# Editing a nanobody against a helix-turn-helix domain protein

The target is a helix-turn-helix domain protein from Clostridiaceae.

Target sequence: MAWLLLKAASRKTGHPEHRLRQWCKQKKIRFNMAGNRYIINDEWLDEDLEKMALENIKPQNNKNEYGKLRKINA

Starting nanobody, numbered sequentially: QVQLQESGGGLVQPGGSLRLSCAASGRTSGIRAMGWFRQAPGKGREFVASIGSLGLLTDYTDSVKGRFTISRDNAKNTMYLQMNNLKPEDTATYYCARGMLFGFRLIEENVEHWGQGTQVTVSS

Structure prediction before any mutation:
């Protein structure tokens, strides 16, 4: 189990830091705080991103822009 | 340490079907995406298909779309690749892979563990 700062999470997943931060604020991905910095658990990150992508592909969730840019067969 | 064991490879005629399995065992730090890569003689290893940690987000290389189906059973820590309408071009060693998605697919750079490979040969 490792807790990742947004920069490391961005590097691993290919999603921009600002988007990961937005998803944390919107409670779409799980996170914790180390002082004022977001930390994301790498064991949960793939699961949370997958859930969020599926919601945006199927019924209209509101616009996080993520699902609209990533519509692929799922 | 995580070990991946492929099975289900073999010799099949064109148009035939095979189902590959990949069982994961050992210590894991969590659920990961999984996928299949393949390497034909004289070529580099190429992406075939991947599946997210929940088994819902899938992606395929274009040459196998509509013919191959990836799935997983997390209760058994096992991933599957159903290969239908096999062609001679599908002949390769197929490697099970486990790691984190990059965007919507597993890329080779993000693979944390590889299987040893299983041979699939499509020949008349």
């Amino acid at each position: 189990m490792a807790w990742l700062l947004l920069k490391a999470a961005s590097r691993k997943t290919g999603h921009p830091e600002h988007r990961l931060r937005q998803w944390c604020k919107q409670k779409k991905i799980r996170f914790n705080m180390a002082g004022n910095r977001y930390i994301i658990n790498d064991e949960w990150l793939d699961e949370d991103l997958e859930k969020m992508a599926l919601e945006n592909i199927k019924p209209q969730n509101n616009k996080n822009e993520y699902g609209k840019l990533r519509k692929i067969n799922a | 340490q995580v070990q991946l064991q492929e099975s289900g490879g073999g010799l099949v005629q064109p148009g035939g079907s095979l189902r590959l399995s990949c069982a994961a065992s050992g210590r894991t730090s969590g659920i990961r995406a999984m996928g299949w890569f393949r390497q034909a003689p004289g070529k580099g290893r190429e992406f075939v298909a991947s599946i997210g940690s929940l088994g819902l987000l899938t992606d395929y290389t274009d040459s196998v779309k509509g013919r191959f189906t990836i799935s997983r059973d997390n209760a058994k820590n096992t991933m599957y690749l159903q290969m239908n309408n096999l062609k001679p071009e599908d002949t390769a060693t197929y490697y099970c892979a486990r790691g984190m998605l990059f965007g919507f697919r597993l890329i080779e750079e993000n693979v944390e563990h590889w299987g040893q490979g299983t041979q699939v040969t499509v020949s008349s």

All structures and effects on binding here are a model's predictions, not measurements.

## CDR3 and its surroundings

The binder's Met100 packs against target Lys12, Leu45 and Asp46. Is M100R a help, a hindrance or neither?

Result: Neither, in the prediction, so the starting design remains the parent sequence. Arginine forms salt bridges with target Asp42 and Asp46, but leaves Leu45 and approaches the positive Lys12. These gains and costs may cancel.

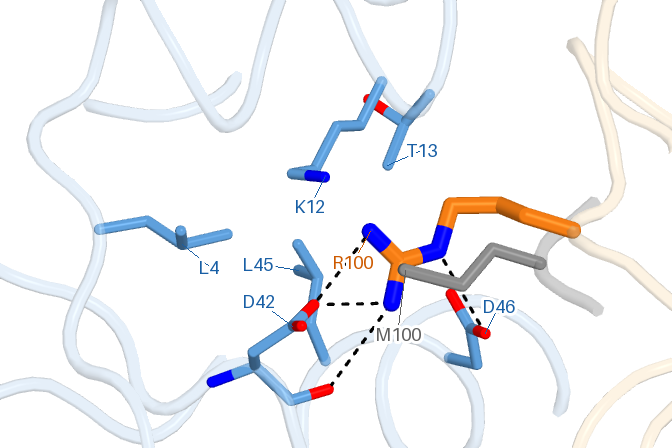
M100R near target Lys12, Asp42 and Asp46, with the old side chain gray, the new one orange and the target blue. Throughout, dashed lines are the polar contacts of just the one model drawn; the text follows the consensus of the predictions, so the two can differ.

The binder's Asn110 hydrogen-bonds to the backbone of target Lys12. Does N110Y make the nanobody stick better?

Result: No, predicted binding is worse, and the model cannot place the binder reliably. Tyrosine may be too long to reproduce asparagine's close hydrogen bond.

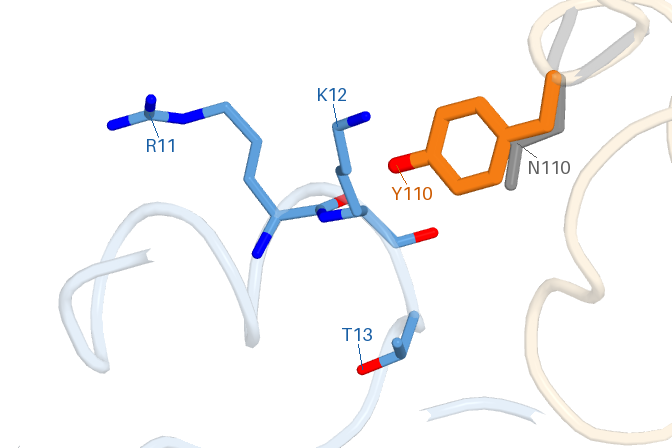
N110Y laid onto the parent's pose, near target Arg11, Lys12 and Thr13.

The binder's Gly103 makes a backbone-to-backbone hydrogen bond with target Thr13. Is G103L an improvement?

Result: Yes, a large predicted improvement, and this candidate becomes the parent sequence. Leucine keeps the bond and packs against target Gly14 and His15, while binder Phe104 gains contact with target His15 and Leu49. Replacing flexible glycine probably steadies the loop as well as covering more surface.

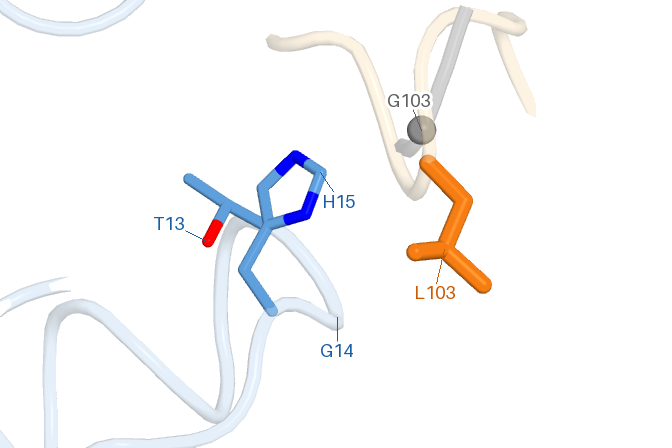
G103L beside target Thr13, Gly14 and His15.

The binder's Leu57 packs on target Glu50 and bonds to it through the backbone, Gly99 grazes target Asp46, and Phe102 rests on target Thr13 and Gly14. Do L57S, G99I and F102L together qualify as a gain?

Result: They don't; predicted binding falls sharply, with no dependable pose. Crowding at 99 or loss of the ring at 102 could be responsible, but the edits cannot be separated.

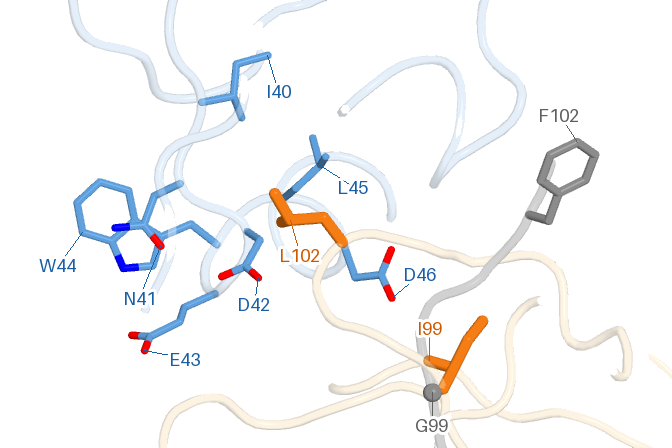
F102L and G99I laid onto the parent's pose, near target Asp42, Leu45 and Asp46.

The backbone of binder Leu101 hydrogen-bonds to target Asp46. What is the verdict on L101K?

Result: A major hindrance in the model, which finds no convincing complex. Although lysine might seem suited to a nearby aspartate, the original bond comes from the backbone, and the hydrophobic side chain may be needed to seat the loop.

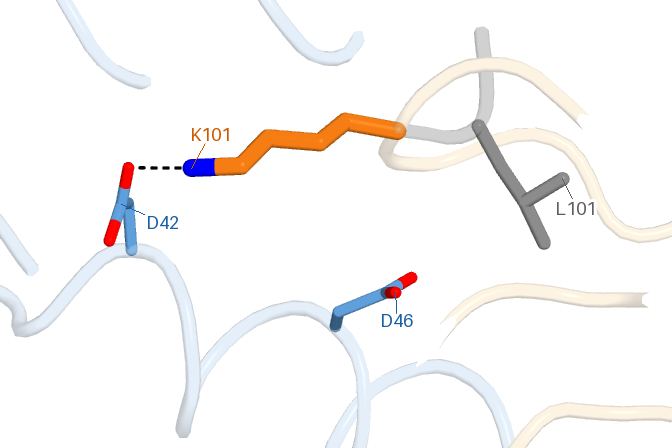
L101K near target Asp42 and Asp46.

## CDR1, CDR2 and the acidic helix

Binder Leu57 meets target Glu50 through packing and a backbone hydrogen bond. Does L57A tighten binding?

Result: Yes, predicted binding improves, and L57A joins the parent sequence. Alanine keeps both interactions, and binder Leu101 now packs on target Asp46. Less bulk may let the loops settle against the helix.

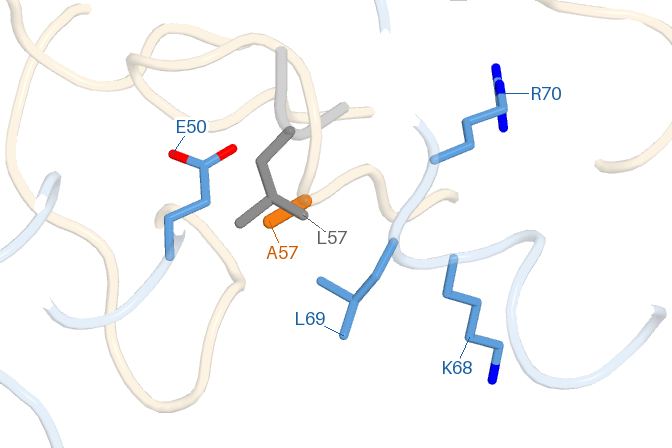
L57A with target Glu50, Lys68, Leu69 and Arg70.

Binder Ala33 only brushes target Asp46, Ser53 hydrogen-bonds to target Glu50 through backbone and side chain, and Ala57 also holds Glu50. Do A33H, S53A and A57L improve on the parent sequence?

Result: No, a predicted regression. The pose shifts, with His33 bonding to target Asp46 and packing on Asp46 and Glu50, while Ala53 keeps only the backbone bond. Binder Leu57 reaches target Leu54, but binder Leu101 loses its packing on Asp46. Undoing the previous gain is a plausible cause, though it is not isolated here.

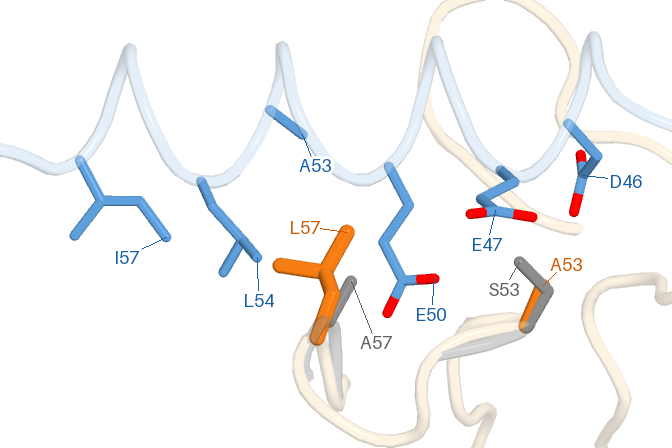
A57L and S53A near target Glu50 and Leu54, with the old binder laid onto the new pose.

Binder Leu54 packs on target Glu47, Glu50 and Lys51. Its backbone and that of Gly55 bond to Glu50, while binder Phe102 lies on target Thr13 and Gly14. Does the combination of L54F, G55P and F102Y make the cut?

Result: It doesn't; expected binding drops steeply and the placement is uncertain. Proline lacks the backbone NH that glycine can offer a carboxylate, although either aromatic edit could also be at fault.

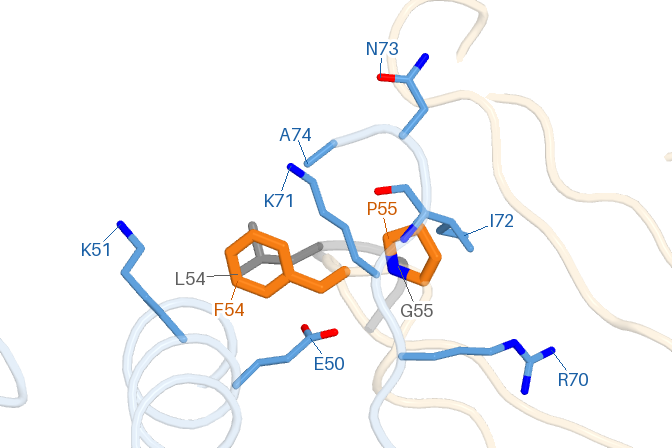
L54F and G55P laid onto the parent's pose, near target Glu50 and Lys51.

Binder Ala33 makes only glancing contact with target Asp46. Does A33H alone help or hinder?

Result: Neither, really, by prediction, and it is not kept. Histidine bonds to target Asp46 and packs on Asp46 and Glu50, and the shifted pose brings binder Ile31 to target Glu43 and Glu47. However, binder Ser29 and Leu54 lose hydrogen bonds, and binder Arg32 nears the like charge of target Lys12. It looks like an even trade.

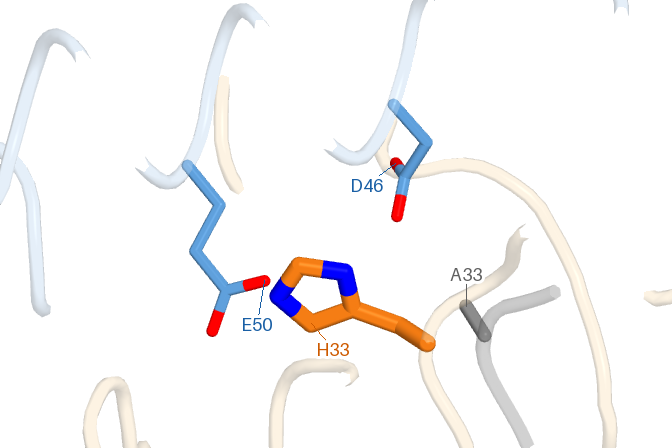
A33H beside target Asp46 and Glu50.

Binder Ser53 bonds to target Glu50 through both its backbone and its hydroxyl. Does S53A alone strengthen the grip?

Result: No, predicted binding stays roughly where it was, and the parent sequence stands. The backbone bond survives, suggesting that the hydroxyl adds little.

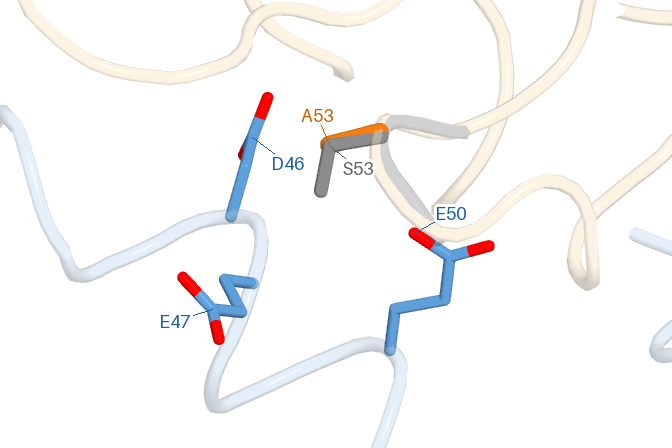
S53A near target Asp46, Glu47 and Glu50.

Binder Ile31 has no lasting contact with the target. Does I31L represent an improvement?

Result: No; computed binding is neither better nor worse. Leucine merely skims target Glu43, probably too lightly to matter.

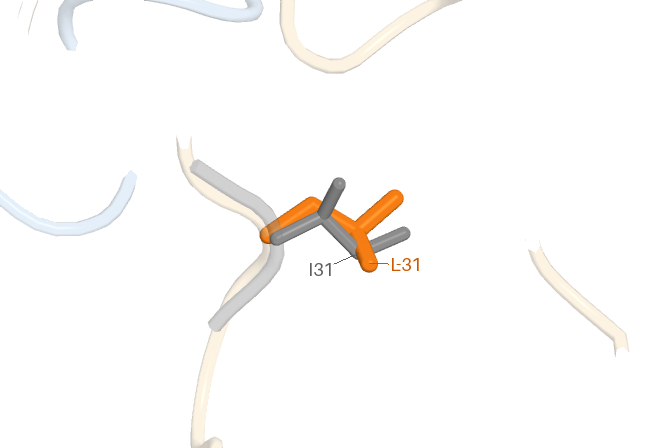
I31L, with no target residue close enough to be drawn.

Binder Ala33 grazes target Asp46, Ser53 bonds to target Glu50, and Leu106 in CDR3 makes no consistent target contact. Do A33H, S53A and L106F together earn a place?

Result: They do; predicted binding goes up, and all three enter the parent sequence. His33 engages target Asp46 and Glu50, and Ala53 retains its backbone bond. In the shifted pose, binder Ala57 reaches target Leu54, and binder Leu101 packs on target Leu49 instead of Asp46. Binder Leu56 loses packing on Glu50, and binder Arg32 approaches target Lys12.

Phe106 still stays clear of the target, so contacts do not explain its role. Since A33H and S53A are each neutral alone, the gain may depend on the combination.

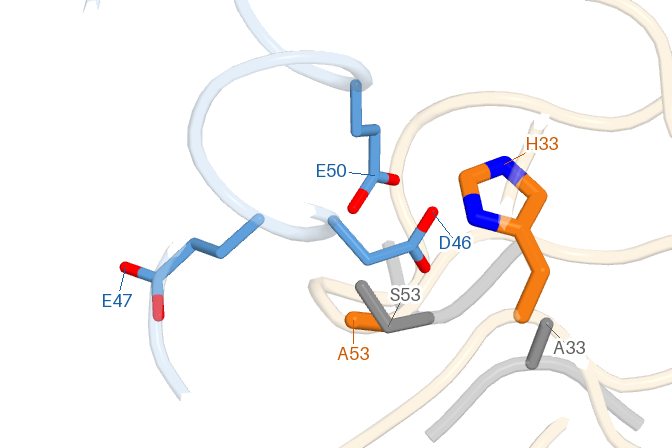
S53A and A33H near target Asp46, Glu47 and Glu50.

## CDR1 from Asp42 to Glu50

Binder Arg32 forms a salt bridge with target Asp42 and bonds to its backbone, while lying near the positive target Lys12. What is your verdict on R32I?

Result: A severe predicted hindrance. Isoleucine packs on target Asp46 and binder Glu112 pairs with Lys12, but the links to Asp42 vanish, as does binder Leu56's backbone bond to target Glu50. Arginine's hold on Asp42 apparently outweighs any repulsion.

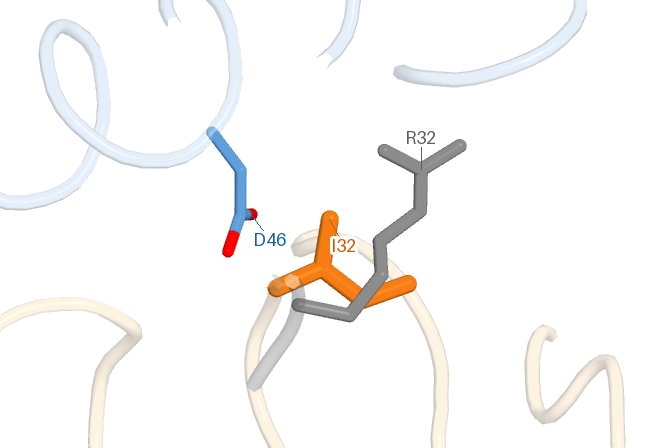
R32I near target Asp46, with the old binder laid onto the new pose.

Binder His33 hydrogen-bonds to target Asp46 and packs against Asp46 and Glu50. Does the reversion H33A improve binding?

Result: No, predicted binding is much worse. Only the backbone bond to Asp46 remains, the pose moves, and binder Leu101 leaves target Leu49. Histidine, neutral in an earlier background, matters in this one, perhaps by supporting the shifted pose.

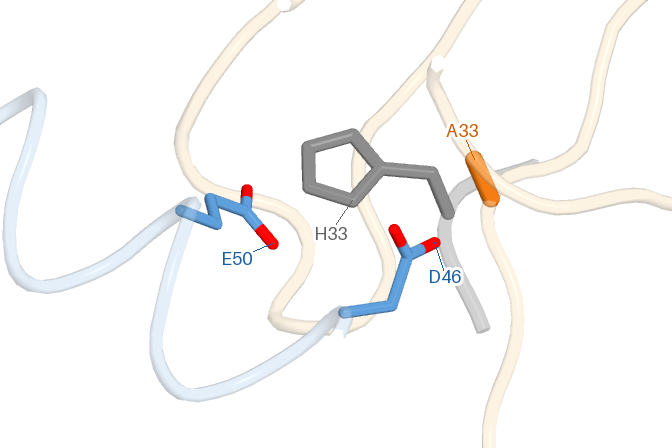
H33A beside target Asp46 and Glu50.

Binder Ser29 rests against target Glu43. Is S29R a step forward?

Result: No; predicted binding is essentially unchanged. Arginine only brushes target Met1 and Glu43 and forms no salt bridge, so opposite charges nearby do not seem to be enough.

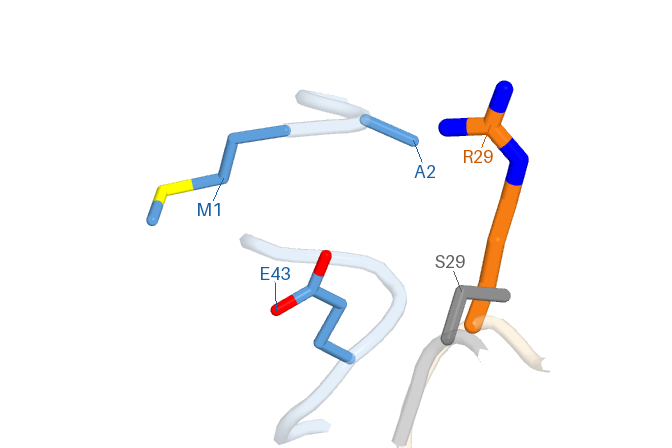
S29R near target Met1, Ala2 and Glu43, with the old binder laid onto the new pose.

Binder Arg32 pairs with target Asp42, His33 holds target Asp46 and Glu50, and Phe102 covers target Lys12, Thr13 and Gly14. Do R32S, H33Y and F102Q qualify as a gain?

Result: They don't; modelled binding collapses, leaving no trustworthy pose. Losing arginine fits the R32I outcome, but any of these edits could contribute.

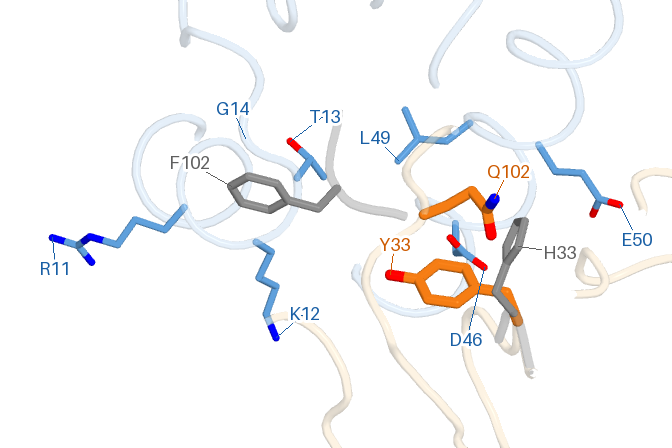
H33Y and F102Q laid onto the parent's pose, near target Lys12, Thr13, Asp46 and Glu50.

## CDR3 against Trp23 and its neighbours

Binder Phe104 nestles among target His15, Trp23, Leu49, Met52 and Ala53. Is F104I helpful, harmful or neutral?

Result: Very harmful in the prediction, with no secure placement. Isoleucine is hydrophobic too, but its shorter, branched shape probably cannot fill the space of a flat ring.

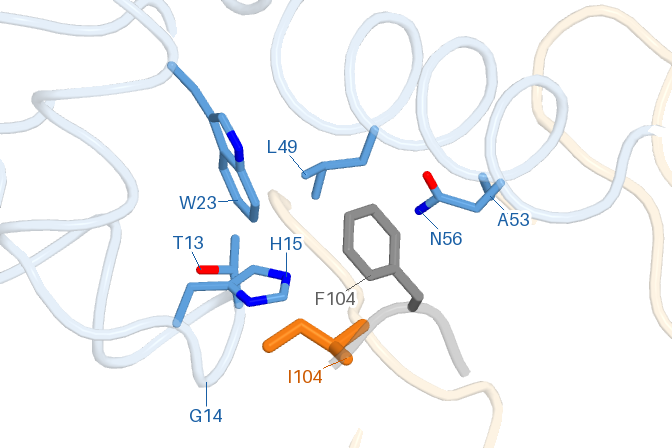
F104I laid onto the parent's pose, near target His15, Trp23, Leu49 and Ala53.

With binder Phe104 occupying that same largely nonpolar pocket, does F104Y make the nanobody stick better?

Result: No, expected binding is far worse, and the pose is again uncertain. The ring remains, but its added hydroxyl may be crowded or buried without a partner. Both edits suggest a close fit to phenylalanine.

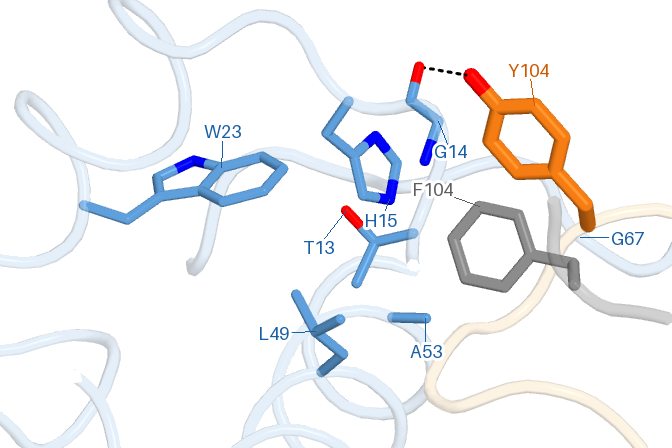
F104Y near target His15, Trp23, Leu49 and Ala53.

## What this target wants from a binder

The best design carries A33H, S53A, L57A, G103L and L106F. It has a confidently modelled interface and is predicted to bind far better than the start.

Final sequence: QVQLQESGGGLVQPGGSLRLSCAASGRTSGIRHMGWFRQAPGKGREFVASIGALGLATDYTDSVKGRFTISRDNAKNTMYLQMNNLKPEDTATYYCARGMLFLFRFIEENVEHWGQGTQVTVSS

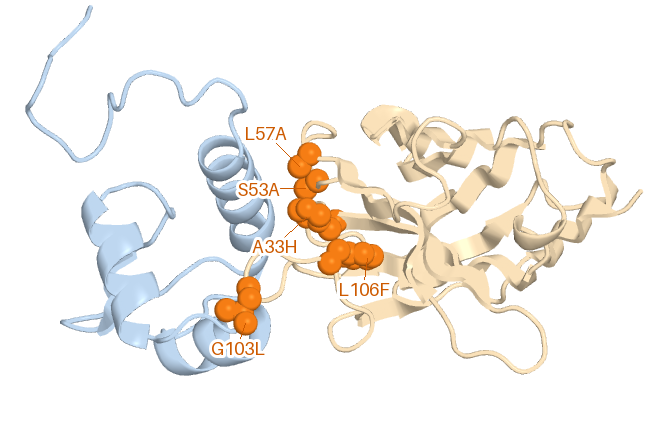
The final complex, with the target pale blue, the binder pale orange and side chains that differ from the start as orange spheres.

In CDR3, the predictions favor hydrophobic packing: Phe104 in the pocket by target Trp23, Leu103 against the target's Thr13–Gly14 stretch, and Leu101 on target Leu49. Binder Asn110 adds a hydrogen bond to the target's backbone. Phe102 seems worth keeping, though it is only ever changed alongside other residues.

Along the acidic helix, they favor binder Arg32 for target Asp42 and, in the final background, His33 for target Asp46. CDR2 holds target Glu50 through its backbone, with a small alanine preferred over leucine at 57. Binder positions 29, 31, 53 and 100 tolerate the single edits tried.

The predictions argue against isoleucine or tyrosine at 104, lysine at 101, tyrosine at 110, and removing Arg32 or His33 from the final design. Adding positive charge simply because the target surface is acidic brings no predicted gain in these candidates.